Reading a minibinder's interface with a ToxN/AbiQ family toxin

The starting design was a helical minibinder of 79 residues, set against a type III toxin-antitoxin system toxin of the ToxN/AbiQ family, from Eubacteriales. All structures and effects on binding described here came from computer prediction, not from laboratory measurement.

Target sequence: MSIRFYEVNTDYIDYLSRHEKHLFRNSKPNQRNTRKYVGIVVTVHELNYFIPLSSYKPKHNRMREMVDFLKIRDYAVLNINNMLPVPEGFYTPLNFAKIKDKRYQQLLQAEYRIIKSRQELIRKNAKIVYNRKTDPNDHSALSKRCNNFLLLERLAKSYQAK

Starting binder: MSKEEVIDELLNFIYYPLMTGGDGEEDEKEERMEEIAKAVKKSGLSDEEVEKQIFNVFKEFGLSEKDFYEFKREWEEIQ

The two are predicted to dock like this:
Amino acid sequence: MSIRFYEVNTDYIDYLSRHEKHLFRNSKPNQRNTRKYVGIVVTVHELNYFIPLSSYKPKHNRMREMVDFLKIRDYAVLNINNMLPVPEGFYTPLNFAKIKDKRYQQLLQAEYRIIKSRQELIRKNAKIVYNRKTDPNDHSALSKRCNNFLLLERLAKSYQAK
Amino acid sequence: MSKEEVIDELLNFIYYPLMTGGDGEEDEKEERMEEIAKAVKKSGLSDEEVEKQIFNVFKEFGLSEKDFYEFKREWEEIQ
Repeated sequence: MSIRFYEVNTDYIDYLSRHEKHLFRNSKPNQRNTRKYVGIVVTVHELNYFIPLSSYKPKHNRMREMVDFLKIRDYAVLNINNMLPVPEGFYTPLNFAKIKDKRYQQLLQAEYRIIKSRQELIRKNAKIVYNRKTDPNDHSALSKRCNNFLLLERLAKSYQAK
Repeated sequence: MSKEEVIDELLNFIYYPLMTGGDGEEDEKEERMEEIAKAVKKSGLSDEEVEKQIFNVFKEFGLSEKDFYEFKREWEEIQ
């Protein structure tokens, strides 16, 4: 299955963020555009996982890539540790043609080409990150910076049942 | 909080801004930093122990001593 960009329902993200404080928000008052997500990167317990796309900042030049931290050239970063499950009906494939801001659209298309070329690495790393965090014997720094995936899965199923 | 729990909270607070570069940073950053600084002070952790933990995060990401000392200056201003 090919990786795509998605939008995720904001009410759902707000719901999760009440229980997981590290979770990235879809928008902030000072942001022009809503957050985009990369998915589907792994499926566990019948839930599909998505990685939030984050802006590239100058400090990222000095940081090295890690299993949970990938650079999309100097356009974006992927924080796989912040991936989250989204139930069916609460994510929508991004339609590039509907993006009014042409510079933003072109940026996303450039990012998409790179992400597509790296999709096997992204999926492999998502599986590693999930397995490290959910291993009760893993006490690594990586594990500690991840979302609580098992908690988020319970919350996702509860939200879906409403 | 135990010393281990305080260290974990401190490290999680440091990871987020480093990995996002401030993207997704919230209005509560300064307030959260003050809360963690108070918890560290109350915990009885030595300055050396705290600095070692923070430095190891910067080393993990491949950041320089200069980057670490920029963070340390900000941290000390809260103390």

Along the binder's first helix, Asp8 formed a salt bridge with the target's Lys144, while Asn12, Tyr15, Tyr16 and Met19 lay against the target's His22, Arg145, Phe24 and Phe69, respectively. Further along the binder, Glu60, Phe61, Leu63 and Asp67 met the target's stretch from Arg62 to Met66. Each step mutated the incumbent, meaning the best design up to that point, and was compared with it.

The first step tested M19R, and the predicted verdict was detrimental. Besides touching the target's Phe69, the binder's Met19 had hydrogen-bonded through its backbone to His60 and Asn79. The variant could not be placed reliably on the target, so any explanation was tentative, but a positive charge may have been a poor substitute for a greasy side chain here.

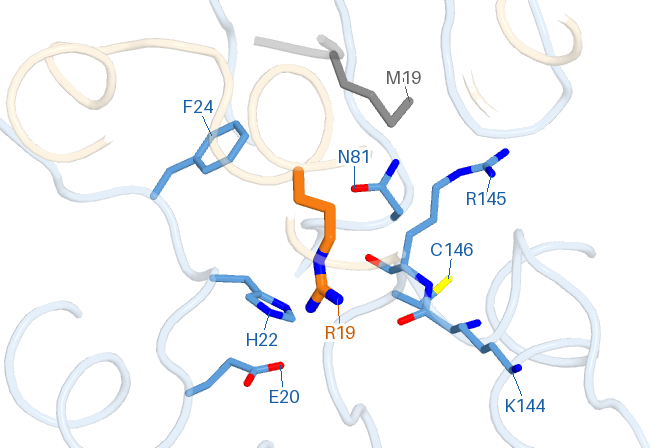
M19R laid onto the earlier pose near the target's Phe24, Asn81 and Arg145, with the old side chain gray, the new one orange and target residues blue. The close-ups each come from a single predicted structure, whose polar contacts are dashed; the text follows the consensus of the predictions, so the two can differ.

The G24V and E26L variant was dropped, being predicted to bind worse. The binder's Gly24, in a loop, and Glu26, in the second helix, had only grazed the target's Lys28, and no dependable pose emerged without them. Such faint contacts did not explain the loss, although valine may have restricted a loop that needed glycine's flexibility.

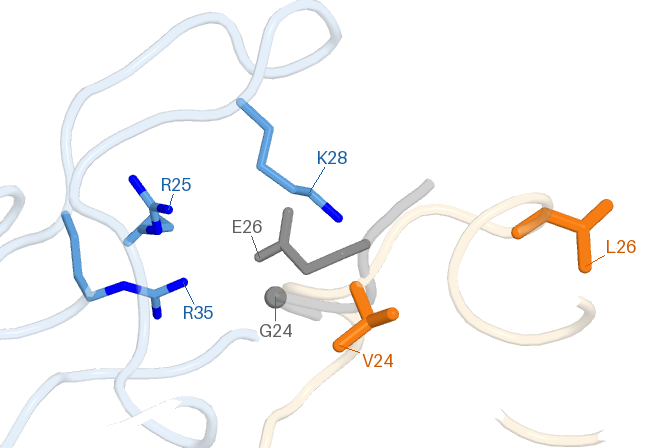
G24V and E26L laid onto the earlier pose, with the target's Arg25, Lys28 and Arg35.

In this binder, D8E reduced predicted binding. Asp8 had rested against the target's Lys144 and paired with its charge. Glutamate kept that charge and added just one methylene, yet the variant's placement became uncertain. Side-chain length may have mattered, but the contacts could not show why.

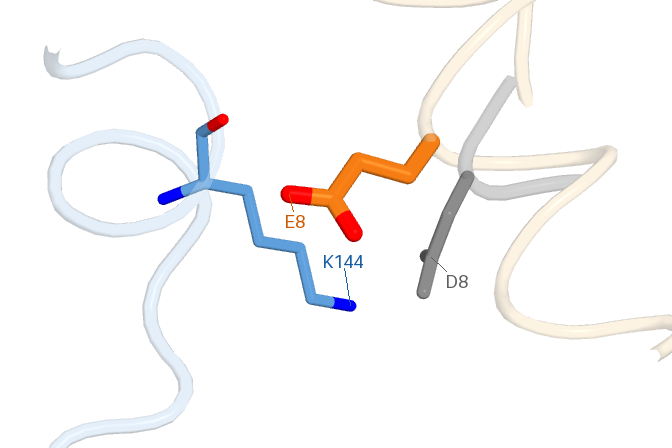
D8E beside the target's Lys144.

For M19Y with T20S, we expected weaker binding than the incumbent's. The binder's Met19 had touched the target's Phe69, and Thr20, in the following loop, had touched Phe24. One mutation brought in a rigid ring and the other removed a methyl group. With no trustworthy pose, neither could be singled out.

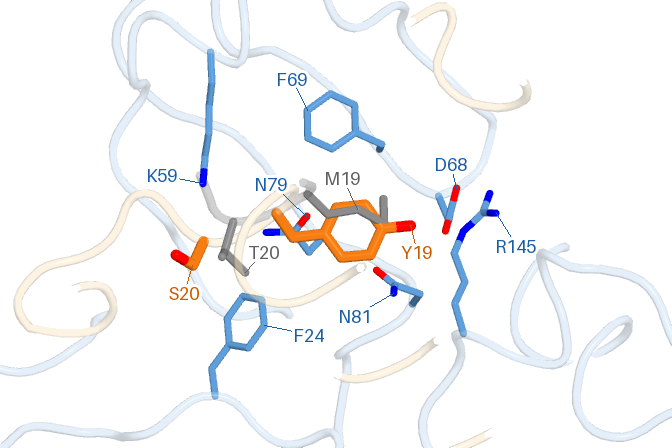
M19Y and T20S, with target residues including Phe24, Phe69 and Asn79.

Adding Y16K and E60F to the binder was predicted to make binding weaker. Tyr16 had leaned on the target's Phe24, while Glu60, in the third helix, had touched Met66 and formed a salt bridge with Arg145. No convincing complex was found. Together the mutations removed an acid and added a base, plausibly a bad exchange opposite so many lysines and arginines.

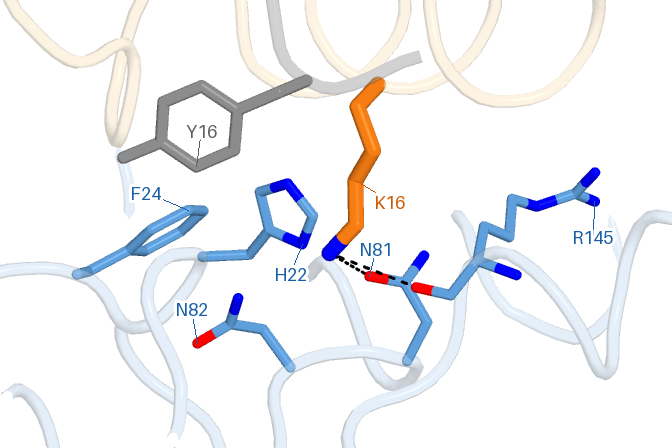
Y16K, with target residues including His22, Phe24 and Arg145.

When M19T and E26W were introduced, predicted binding weakened. The binder's Met19 gave way to a short, branched residue that might not reach the target's Phe69, and Glu26, at the fringe near the target's Lys28, to a bulky ring. The pose was unresolved, and either mutation could have been responsible.

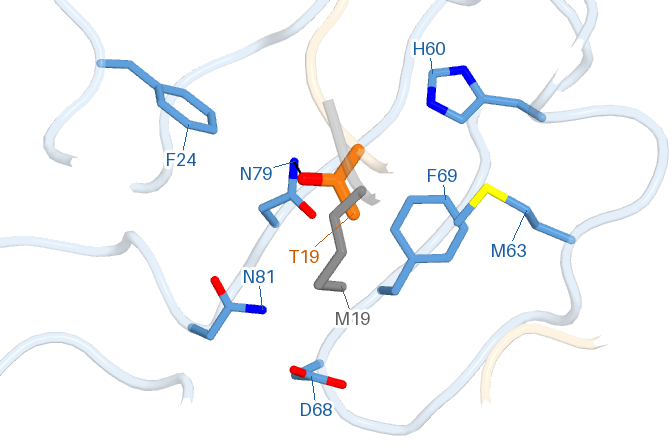
M19T, with target residues including His60, Phe69 and Asn79.

Next came F61Y, and the computed verdict was beneficial. In the binder's third helix, Phe61 had nestled against the target's Met63 and Met66, with a backbone-to-backbone hydrogen bond to Arg64. Tyrosine kept all this and also reached Phe69, suggesting that the site had room for a ring extended by a hydroxyl.

The pose shifted as well. The binder's Glu25 took over from Asp23 in pairing with the target's Arg35, and the binder's Met19 lost touch with the target's Phe69. F61Y was carried forward.

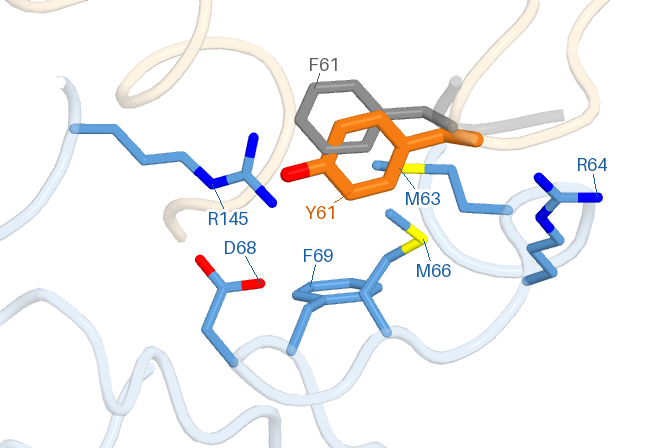
F61Y among the target's Met63, Arg64, Met66 and Phe69.

The E28Q and K29A variant was a keeper, predicted to bind the target better. In the binder's second helix, Glu28 had lain against the target's Arg25 and hydrogen-bonded to its backbone. Gln28 did both and added a bond to the backbone of the target's Leu23, perhaps because an amide can donate hydrogen bonds as well as accept them. Position 29 had no lasting contact before or after, and the binder's Glu4 gained a salt bridge with the target's Lys144. Both mutations joined the incumbent, with their separate shares unknown.

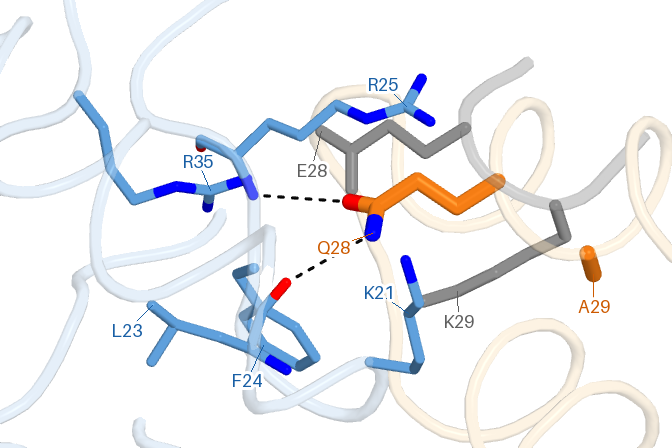
E28Q and K29A, with the target's Leu23, Phe24 and Arg25.

In this binder, L63P with E70I sharply reduced predicted binding. The binder's Leu63, in a loop, had covered the target's Arg62 and Met63, and Glu70, in the fourth helix, had paired with Arg62. The variant had no credible pose. Proline may have distorted the loop, and isoleucine could not replace a salt bridge.

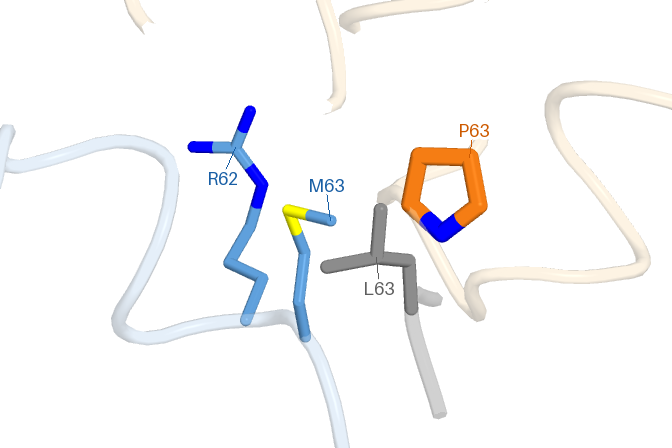
L63P next to the target's Arg62 and Met63.

For M19R, now made on the updated incumbent, we expected weaker binding than that design's. The binder's Met19 had been touching the target's Met63. Arginine kept that contact, reached Phe69, hydrogen-bonded to Asn79 and Asn81, and formed a salt bridge with Asp68. However, it also brought positive charge close to the target's Arg145, and the binder's Glu4 lost its pairing with Lys144. Repulsion, along with the cost of burying a charge, may have outweighed the new bonds.

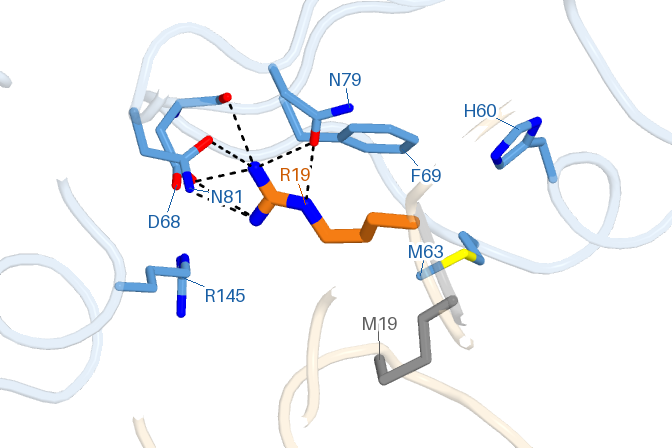
M19R, with target residues including Asp68, Asn79, Asn81 and Arg145.

Adding D8W and D23S was predicted to make binding much weaker. The binder's Asp8 had paired with the target's Lys144, and Asp23, in the loop after the first helix, had hydrogen-bonded to Ser55 and, through its backbone, to Arg35. The variant could not be positioned with confidence. Losing two acids against a basic surface was a plausible cause, though tryptophan's bulk may also have contributed.

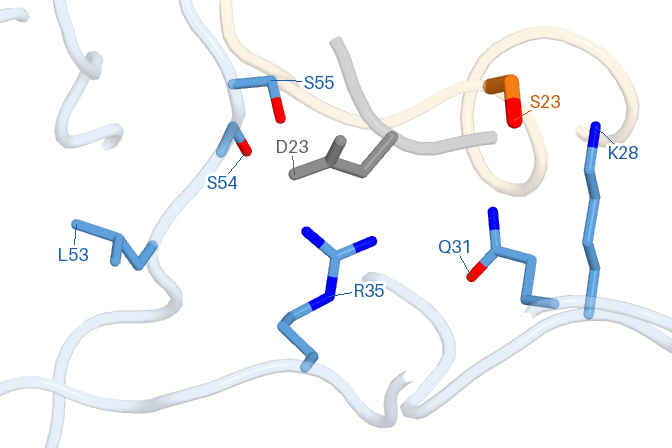
D23S laid onto the earlier pose, with the target's Arg35, Ser54 and Ser55.

When Q28M and Y61I were introduced, computed binding weakened greatly. The binder's Gln28 had bonded to the target's backbone at Leu23 and Arg25. Tyr61 had sat against the target's Met63, Met66 and Phe69 and, in this incumbent, hydrogen-bonded to Arg145. No reliable pose remained. Methionine lacked the amide and isoleucine lacked both ring and hydroxyl, so either could have undone an anchor.

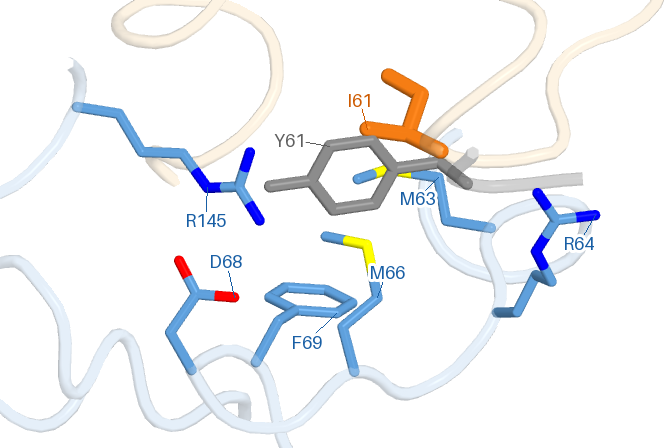
Y61I, with the target's Met63, Met66, Phe69 and Arg145.

Y16F was then assessed alone, and the predicted verdict was detrimental. In the incumbent, the binder's Tyr16 both touched the target's Arg145 and hydrogen-bonded to it. Phenylalanine still lay against Arg145 and also met Asn81, but the hydrogen bond was gone, as was the salt bridge from the binder's Glu4 to the target's Lys144. Since only a hydroxyl had been removed, that group appeared to be useful.

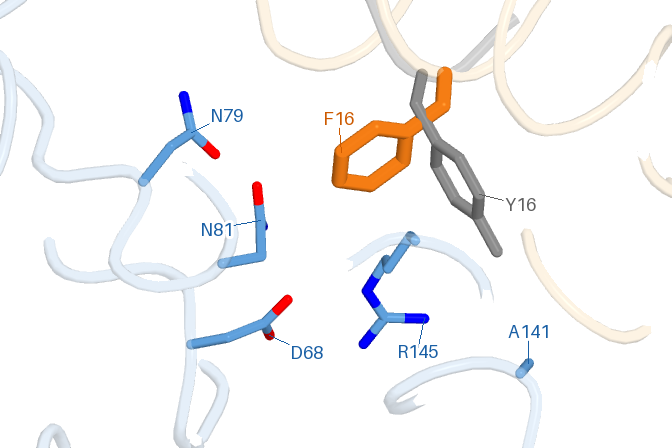
Y16F near the target's Asn81 and Arg145.

The M19Q and Q28E variant was dropped, with far worse predicted binding. The binder's residue 19 exchanged its contact with the target's Met63 for contact and a backbone hydrogen bond with Asn79. Restored Glu28 formed salt bridges with the target's Arg25 and Lys28 but lost the bonds to the backbone of Leu23 and Arg25. The new charge pairs evidently did not compensate, though the loss could not be assigned to one mutation.

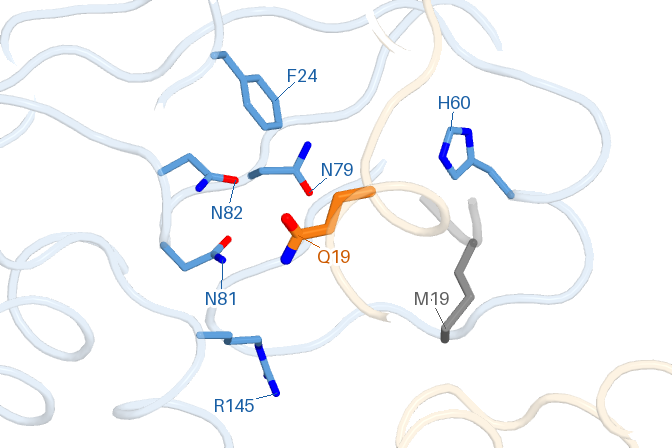
M19Q, with the old binder laid onto the new pose near the target's Phe24, Asn79 and Arg145.

In this binder, N12L with T20A boosted predicted binding. Asn12 had touched the target's His22 and hydrogen-bonded to the backbone of Lys144, whereas leucine lay against both Lys21 and His22. Thr20 had been bonding to the target's His60 and Asn79 and touching Phe69, whereas alanine met Phe24 and made a backbone hydrogen bond to Lys59.

The pose moved. The binder's Glu9 paired with the target's Lys21, and its Leu11 and Tyr15 settled against the target's Lys144 and Arg145. The gain may have come from this reseating of the first helix, with nonpolar groups lying along the carbon stems of basic side chains. Both mutations were retained as a pair.

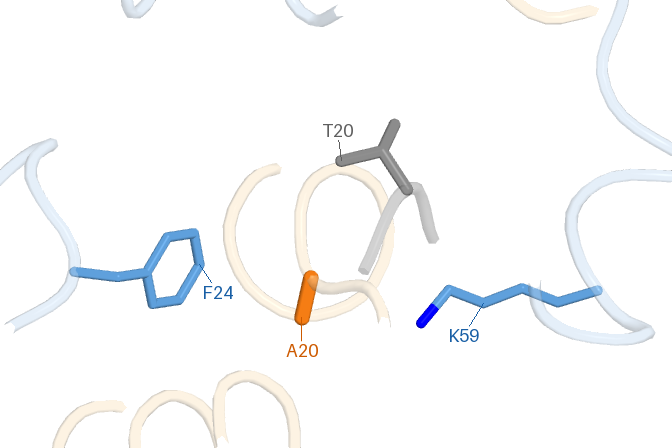
T20A, with the old binder laid onto the new pose beside the target's Phe24 and Lys59.

For M19R combined with K72L, we expected much weaker binding than the incumbent's. The binder's Met19 now lay against the target's Phe24, Asn79 and Arg145. Arginine again paired with the target's Asp68 and again came close to Arg145, while the binder's Glu9, Leu11 and Leu12 lost contacts with the target's Lys21 and Lys144. Position 72, in the fourth helix, had no persistent contact in either form. The earlier results made Arg19 the likelier cause, without clearing K72L.

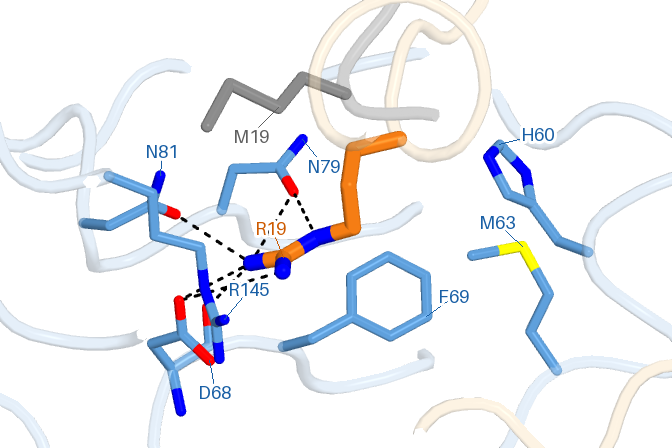
M19R, with target residues including Asp68, Phe69, Asn79 and Arg145.

The best design overall carried N12L, T20A, E28Q, K29A and F61Y. It was predicted to bind far better than the starting design, and its modelled interface was confident.

Final binder: MSKEEVIDELLLFIYYPLMAGGDGEEDQAEERMEEIAKAVKKSGLSDEEVEKQIFNVFKEYGLSEKDFYEFKREWEEIQ

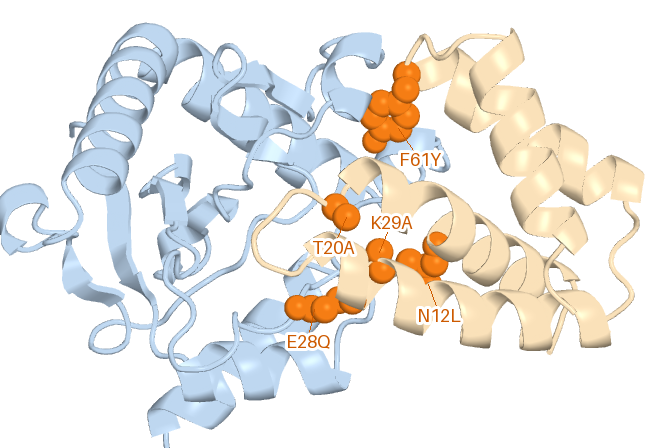
The whole final complex, with the target pale blue, the binder pale orange and side chains that differ from the start as orange spheres.

The predictions favored a binder that met this largely basic site with acids and well-fitted uncharged side chains. Tyrosine was preferred at binder position 61, against the target's Met63, Met66 and Phe69, and at position 16, where it finally bonded to the backbone of the target's Lys21. Flexible, nonpolar methionine was favored at 19, near the target's Phe24 and Arg145. Leucine at 12 with alanine at 20, and glutamine at 28 with alanine at 29, were supported as pairs. The binder's Leu63 stayed against the target's Arg62 and Met63.

Around these, the final model paired the binder's Asp8 with the target's Lys144, Glu9 with Lys21, Glu25 with Arg35, Glu26 with Lys57 and Lys59, Glu31 with Arg25, Glu60 with Arg145, and Asp67 with Arg62. The predictions argued against arginine at binder position 19, lengthening Asp8 and removing the hydroxyl of Tyr16. Less directly, they discouraged proline at 63 and replacing interface acids with hydrophobic residues. Extra salt bridges were not enough in themselves, especially when they left a positive charge beside the target's Arg145.